Designing a minibinder against a response regulator receiver protein

The starting design is a helical minibinder of 71 residues. It lays its opening loop and first helix across the target, a response regulator receiver protein from Alphaproteobacteria, possibly one domain of a longer chain. All structures and outcomes here come from a structural model, so they are plausible predictions that no experiment has checked.

Target sequence: MKTYDMSALTMLVVDTNAFMREVLREMLDGLGVGRIVTARSLENAWDRLSEDTRIDVVLTELDLEQSDGVKLIHMIRSNKDQRVRMLPLLVLSSDTRIPRIMESRDAGATEFLAKPISAEAVYKRLVQVIEKPRPFVRVGDEYFGPDRRRQMRDFIGSDRRDAPGLPSPAVA

Starting binder sequence: SEEELDSEEIEALDDVPRDEDGNFDLAGLDLPPDVQEFLRNNPNALLYYAARYMAGSMTLEEIIAEARAEA

Computed backbone of the complex, before any changes:
Amino acid sequence: MKTYDMSALTMLVVDTNAFMREVLREMLDGLGVGRIVTARSLENAWDRLSEDTRIDVVLTELDLEQSDGVKLIHMIRSNKDQRVRMLPLLVLSSDTRIPRIMESRDAGATEFLAKPISAEAVYKRLVQVIEKPRPFVRVGDEYFGPDRRRQMRDFIGSDRRDAPGLPSPAVA
Amino acid sequence: SEEELDSEEIEALDDVPRDEDGNFDLAGLDLPPDVQEFLRNNPNALLYYAARYMAGSMTLEEIIAEARAEA
Repeated sequence: MKTYDMSALTMLVVDTNAFMREVLREMLDGLGVGRIVTARSLENAWDRLSEDTRIDVVLTELDLEQSDGVKLIHMIRSNKDQRVRMLPLLVLSSDTRIPRIMESRDAGATEFLAKPISAEAVYKRLVQVIEKPRPFVRVGDEYFGPDRRRQMRDFIGSDRRDAPGLPSPAVA
Repeated sequence: SEEELDSEEIEALDDVPRDEDGNFDLAGLDLPPDVQEFLRNNPNALLYYAARYMAGSMTLEEIIAEARAEA
């Protein structure tokens, strides 16, 4: 029997809504996540990331009132520190309009989950991120993030092997 | 007024076929010409229907009917 040990994970939860931060903290604690750090704003989230090198996963809303969660994704994906640049980024948002979903994906989000969300759905995505992480790719100077095309490209058989993101896409 | 997707439909976006330029493409689905033209001119509708089709939330017949009602 294999169980996923969430107790080694530190997650940063970014949401301006205090009730939602507490709901998510309780949910993640119930799933066995070892350490949960919260942030109420983009700036607060960035302070947490700068101060706490143990953060393994970021879970963020897009609507951060005074700022946009997509900006946080960009800041993470363009960070000079590879540990931060490659952090799993899960978006959990009630803003599920197509342009917002695509904007977050294009910024480098790992997964997008729609609110309202169940503990089961969160668990499923955390397991996927931990056990089957997508390789990261760099496409030009416009995109750095997870390669989301692995399963859909069978008919052409390209990109994964051609991706500049093999073992060291961002050496330069 | 904007189309919204659930988490399963969002995940299904990875499975939507793409053309040579990397744009989402439903050409292989035998859509009527009027529906094809509508979706070509409404890329957000294209993504919405594509995600729902791939997730199994919507049949081709339903897509055709809704697209025609919007056109």

The binder's Leu5, Ile10, Phe24 and Leu47 cover a hydrophobic patch formed by the target's Ile98, Ile101, Met102 and Phe112. Its Leu5 and Ser7 hydrogen-bond to the target backbone at Thr96 and Ala114, respectively. Acidic binder residues form salt bridges with target arginines: Glu2 with Arg97, Glu11 with Arg125, and Asp14 with Arg105 and Arg134. Each trial mutates the best design so far, called the incumbent, and is compared with it.

Trial 1 changes aspartate 6 to serine, and computed binding goes down. Asp6, in the opening loop, only grazes the target's Ala114, and the serine variant cannot be placed reliably. So faint a contact explains little, though aspartate just before a helix often stabilizes its first turn.

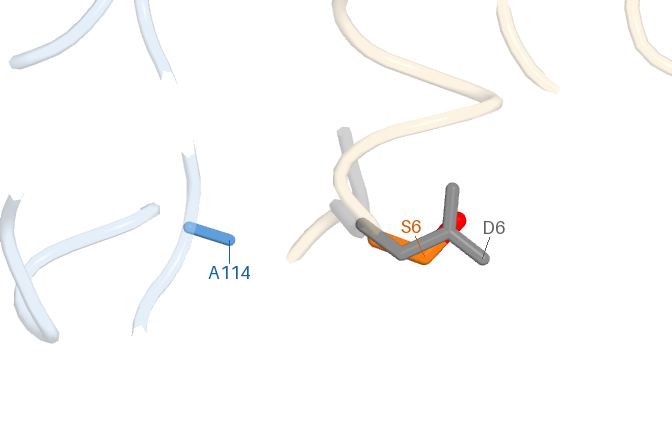
Aspartate 6 to serine near the target's Ala114, with the old side chain gray, the new one orange and target residues blue. The close-ups each come from a single predicted structure, whose polar contacts are dashed; the discussion ignores those that don't recur across predictions.

Trial 2, isoleucine 10 to methionine, is predicted to weaken binding. From the first helix, Ile10 rests against the target's Ile101 and Phe112, and the model finds no dependable arrangement for the variant. Methionine is also hydrophobic but longer and more flexible, which suggests that shape matters here.

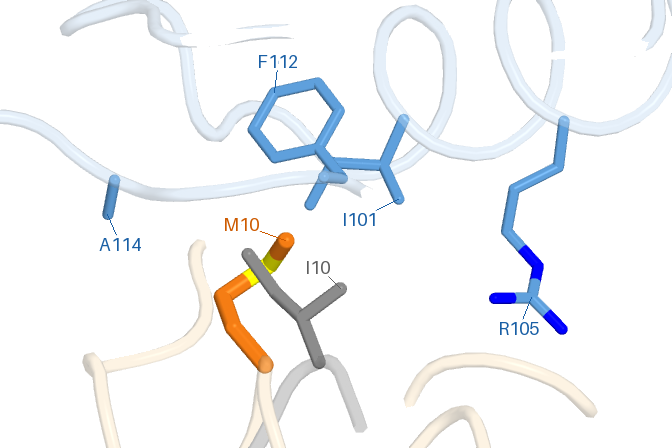
Isoleucine 10 to methionine among the target's Ile101, Arg105, Phe112 and Ala114.

Trial 3 pairs serine 7 to glutamate with isoleucine 10 to leucine, and ranks far lower. The variant's position is uncertain. Glutamate may be too long to reproduce Ser7's hydrogen bond to the target's Ala114, while leucine branches at a different carbon from isoleucine. Either could be responsible.

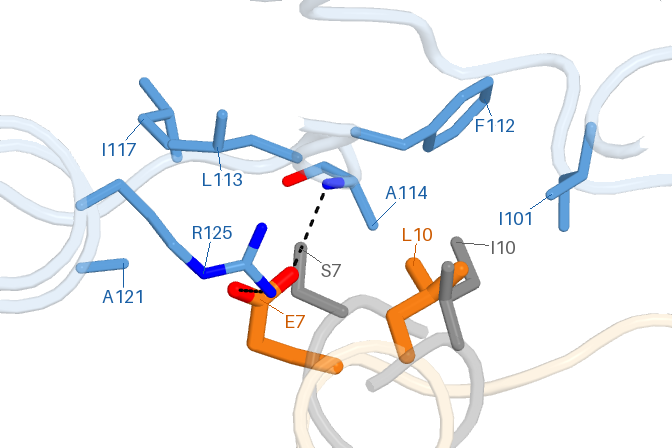
Serine 7 to glutamate and isoleucine 10 to leucine near the target's Ile101, Phe112 and Ala114.

In trial 4, glutamate 3 to aspartate and leucine 5 to phenylalanine are together expected to hurt. Glu3 merely brushes the target, whereas Leu5 nestles against its Ile98 and Ile101. A rigid ring might not fit there, but the variant has no trustworthy placement and neither mutation is tested alone.

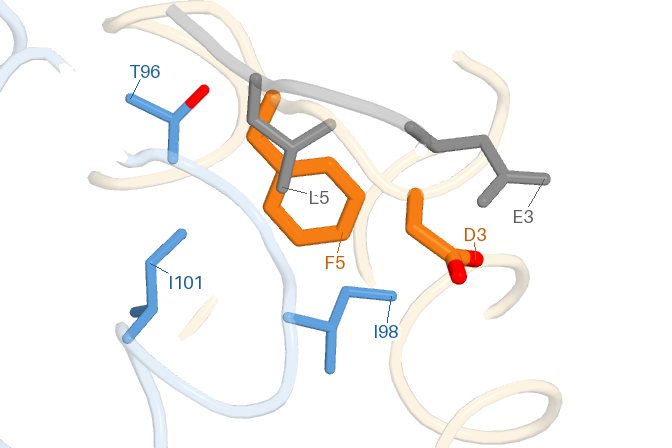
Glutamate 3 to aspartate and leucine 5 to phenylalanine beside the target's Thr96, Ile98 and Ile101.

Trial 5 combines glutamate 2 to aspartate with aspartate 14 to tyrosine, and is predicted to be harmful. The first shortens the side chain that reaches the target's Arg97; the second removes the charge that pairs with its Arg105 and Arg134. Losing that charge seems the likelier cause, although the model cannot settle on a complex.

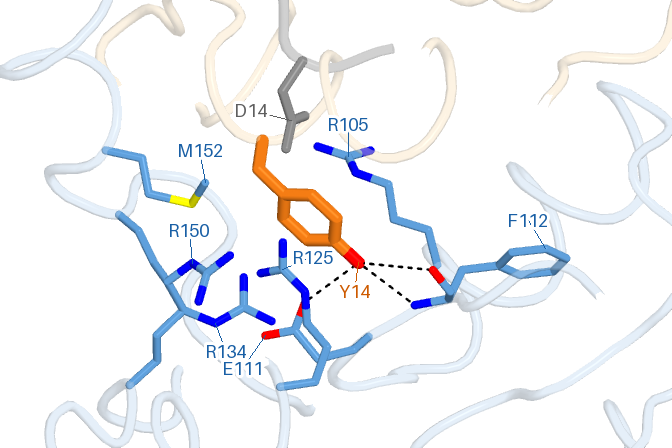
Aspartate 14 to tyrosine amid the target's Arg105, Glu111 and Arg134.

Trial 6 changes phenylalanine 24 to tyrosine, and computed binding goes up. Phe24, in a loop, leans on the target's Met102, while the more polar tyrosine makes only light contact. The binder moves, and its Glu11 now lies against the target's Arg125. The benefit may come from this repositioning, since the ring itself gains no contact. The Tyr24 design becomes the incumbent.

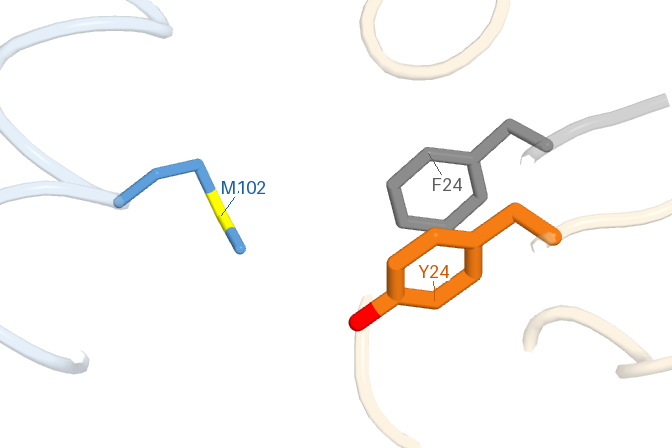
Phenylalanine 24 to tyrosine next to the target's Met102.

Trial 7, glutamate 4 to proline, is predicted to strengthen binding. Glu4 touches the target's Thr96 and Arg97; proline keeps only Arg97. As the binder resettles, its Leu13 meets the target's Ile98 and Ile101, and its Asp15 gains a backbone hydrogen bond to Arg150. Meanwhile its Leu5 leaves Ile101 and its Ser7 loses the bond to Ala114. Proline restricts the backbone and may hold the opening loop in a useful shape. Pro4 is carried forward.

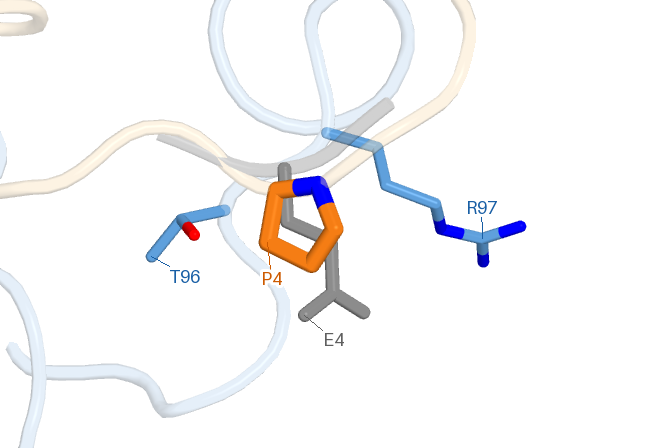
Glutamate 4 to proline beside the target's Thr96 and Arg97.

With aspartate 19 to tryptophan, trial 8 ranks lower. Neither side chain at this loop position has a lasting contact with the target, but the binder shifts and its Asp15 loses the bond to the target's Arg150. The effect is probably indirect, perhaps through the loop's shape.

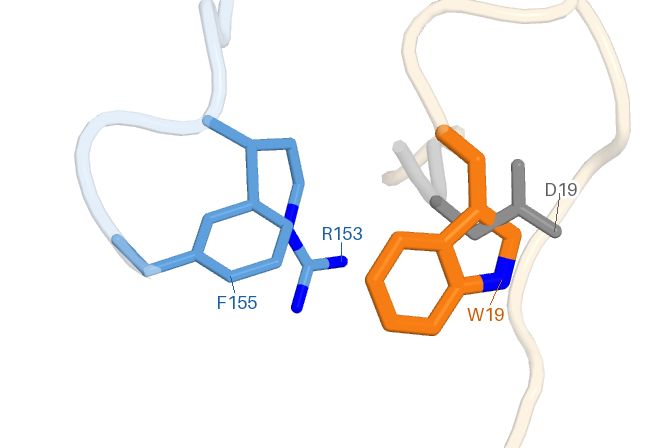
Aspartate 19 to tryptophan with the target's Arg153 and Phe155, the old binder superimposed on the new pose.

Trial 9 makes two mutations, aspartate 19 to glutamine and leucine 47 to tyrosine, and computed binding goes down sharply. Leu47, in the third helix, sits on the target's Ile98 and Met102, where tyrosine could be too bulky. However, the variant cannot be positioned with confidence, and the previous trial shows that replacing Asp19 can carry its own cost.

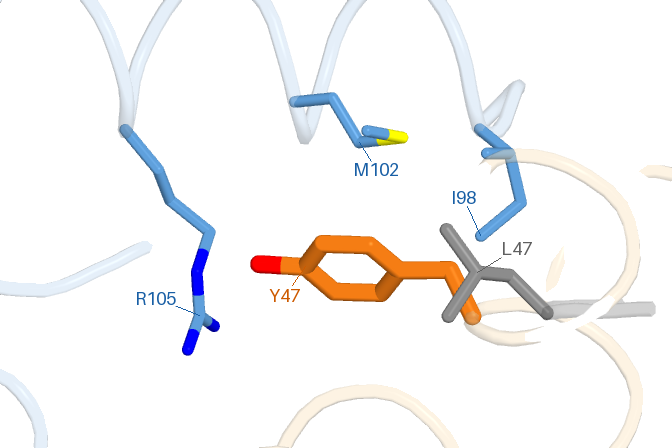
Leucine 47 to tyrosine facing the target's Ile98, Met102 and Arg105.

Trial 10, aspartate 14 to asparagine, is expected to hurt badly. In the incumbent, Asp14 forms salt bridges with the target's Arg105, Arg134 and Arg148, despite the like charge of its Glu111 nearby. Asparagine is almost the same size but neutral, and the model no longer finds a convincing complex. This points to the negative charge as the important feature, consistent with trial 5.

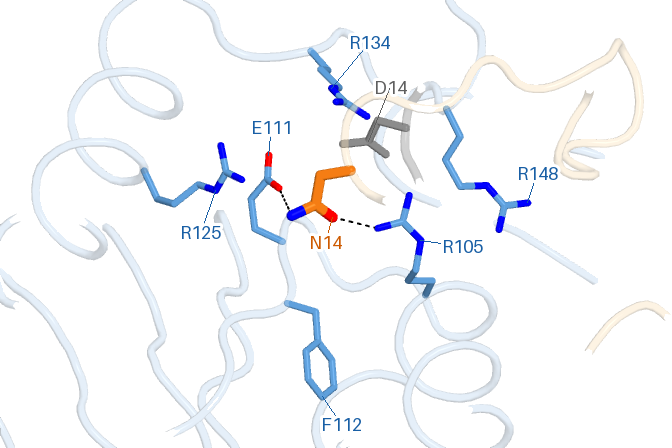
Aspartate 14 to asparagine among the target's Arg105, Glu111, Arg134 and Arg148.

Trial 11 changes glutamate 11 to tryptophan and is predicted to weaken binding greatly. Glu11 pairs with Lys124 and Arg125 on a target helix. Tryptophan offers a large ring and no charge, and the variant's placement is unreliable. Lost salt bridges, crowding or both could account for this.

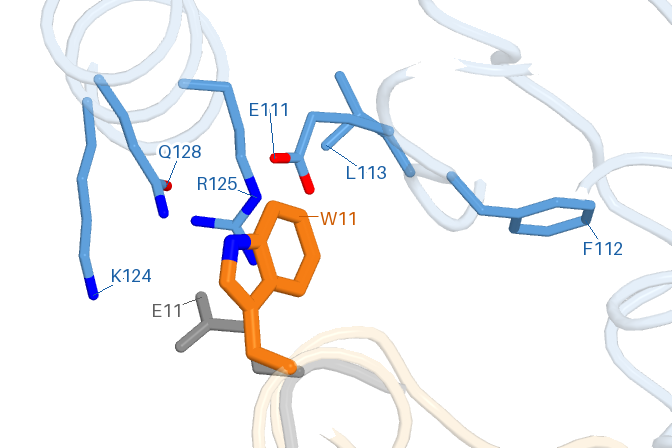
Glutamate 11 to tryptophan near the target's Lys124 and Arg125, the variant superimposed on the earlier design's pose.

Trial 12 joins serine 7 to asparagine with valine 16 to isoleucine, and ranks higher. Ser7 by now only skims the target's Ala114; asparagine lies against it and restores the hydrogen bond to its backbone. Ile16 gives up valine's faint contact with the target's Arg150. The binder adjusts, its Leu5 regaining Ile101 and its Asp15 losing the bond to Arg150. Asparagine's slightly longer reach is an appealing explanation, but the mutations are not separated. Both enter the incumbent.

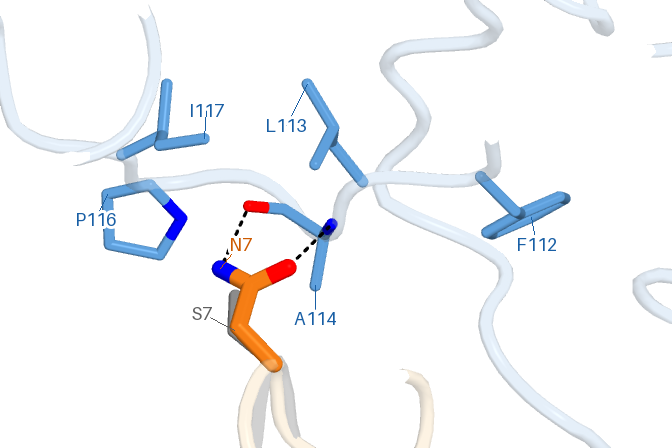
Serine 7 to asparagine beside the target's Leu113, Ala114 and Pro116, the old binder superimposed on the new pose.

In trial 13, asparagine 7 to glutamate and alanine 51 to arginine are predicted to be very harmful, and leave the binder's position in doubt. Unlike Asn7, glutamate cannot donate a side-chain hydrogen bond to the target backbone. Ala51 has no persistent target contact, but arginine adds bulk and positive charge to the third helix. Glutamate 7 has now appeared in two poor variants, though never alone.

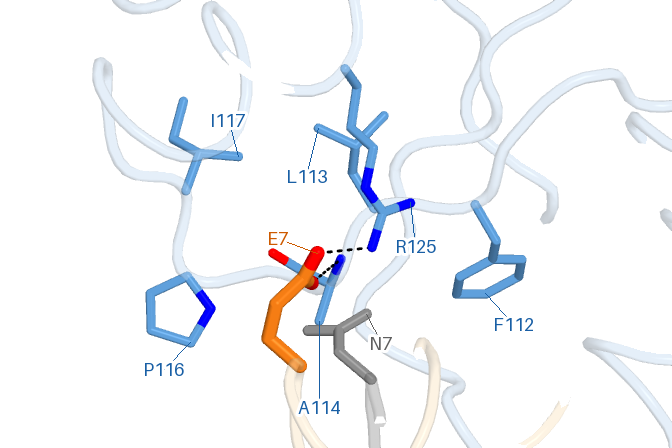
Asparagine 7 to glutamate near the target's Leu113, Ala114 and Pro116.

Trial 14, methionine 58 to isoleucine, leaves computed binding about the same. Neither residue engages the target from this loop, and the loss of contact between the binder's Leu13 and the target's Ile101 has no evident cost. The incumbent keeps Met58.

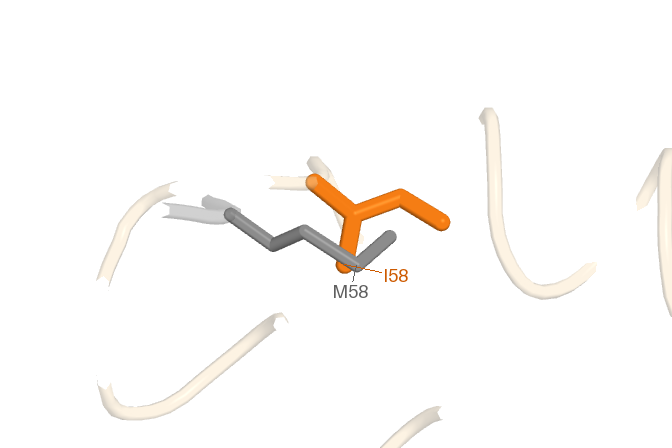
Methionine 58 to isoleucine, with no target residue close enough to be drawn.

Proline 17 to tyrosine, in trial 15, is expected to hurt. Pro17 makes no regular contact, while tyrosine reaches the target's Arg150 and the binder moves. The added contact does not explain the result; it may be outweighed by the loss of proline's stiffness in this loop.

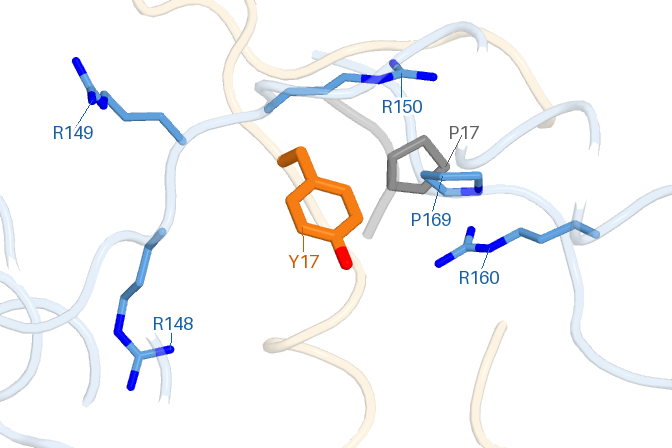
Proline 17 to tyrosine near the target's Arg148, Arg149 and Arg150, the old binder superimposed on the new pose.

Trial 16 couples isoleucine 10 to threonine with arginine 18 to glutamate, and ranks much lower. Ile10 fits among the target's Thr96, Ile101, Phe112 and Ala114. The smaller, polar threonine retains only Ile101, which the binder's Leu5 no longer touches. Position 18 stays at the fringe, near the target's Arg148, with either charge. Poorer hydrophobic packing is the likelier cause, though it is not isolated.

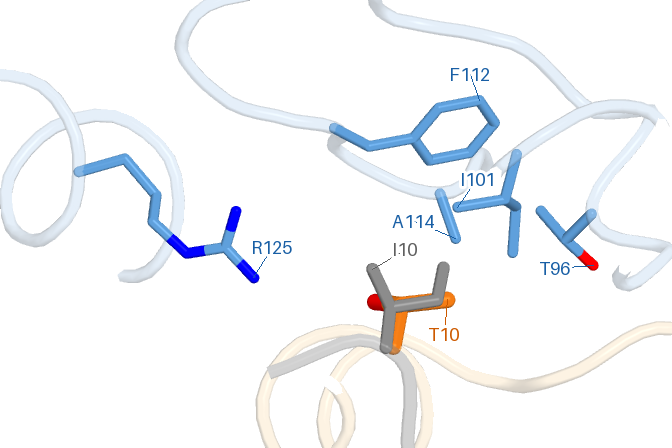
Isoleucine 10 to threonine among the target's Thr96, Ile101, Phe112 and Ala114.

Trial 17, arginine 18 to lysine, is predicted to be harmless but no improvement. Arg18 lightly touches the target's Arg148 and Met152, and lysine hydrogen-bonds to the Arg148 backbone as the binder shifts. A new bond at this edge apparently adds little, and Arg18 stays.

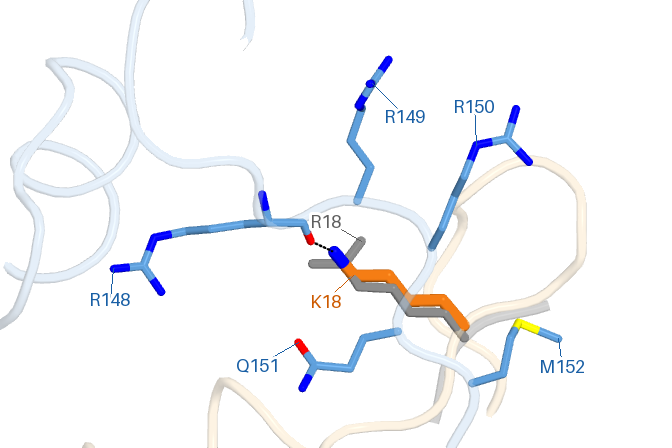
Arginine 18 to lysine alongside the target's Arg148, Arg150 and Met152.

The best design overall is the one from trial 12, carrying Pro4, Asn7, Ile16 and Tyr24. It ranks far higher than the start, and its interface is modelled with confidence.

Final binder sequence: SEEPLDNEEIEALDDIPRDEDGNYDLAGLDLPPDVQEFLRNNPNALLYYAARYMAGSMTLEEIIAEARAEA

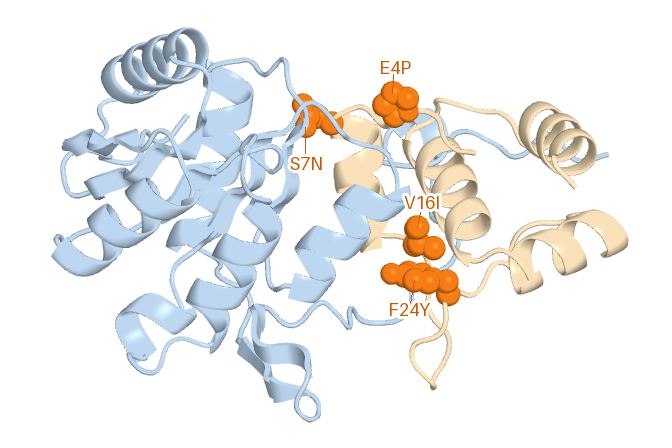
The final complex, with the target pale blue, the binder pale orange and the side chains that differ from the start as orange spheres.

For this target, the predictions favor a binder with aliphatic side chains on the hydrophobic patch. Isoleucine at binder position 10 fits against the target's Ile101 and Phe112, supported by leucines at 5, 13 and 47 around Ile98, Ile101 and Met102. They also favor negative charge on the first helix, with Asp14 facing the target's Arg105, Arg134 and Arg148, and Glu11 facing its Lys124. In the best design, the binder's Leu5 and Asn7 hydrogen-bond to the target backbone, while Pro4 and Tyr24 seem to help indirectly.

The predictions argue against removing the charge at binder position 11 or 14, replacing Ile10, or putting large aromatic residues at loop positions 17 and 19. Glutamate at 7 and aromatic rings at 5 and 47 are also suspect, though each is seen only alongside another mutation.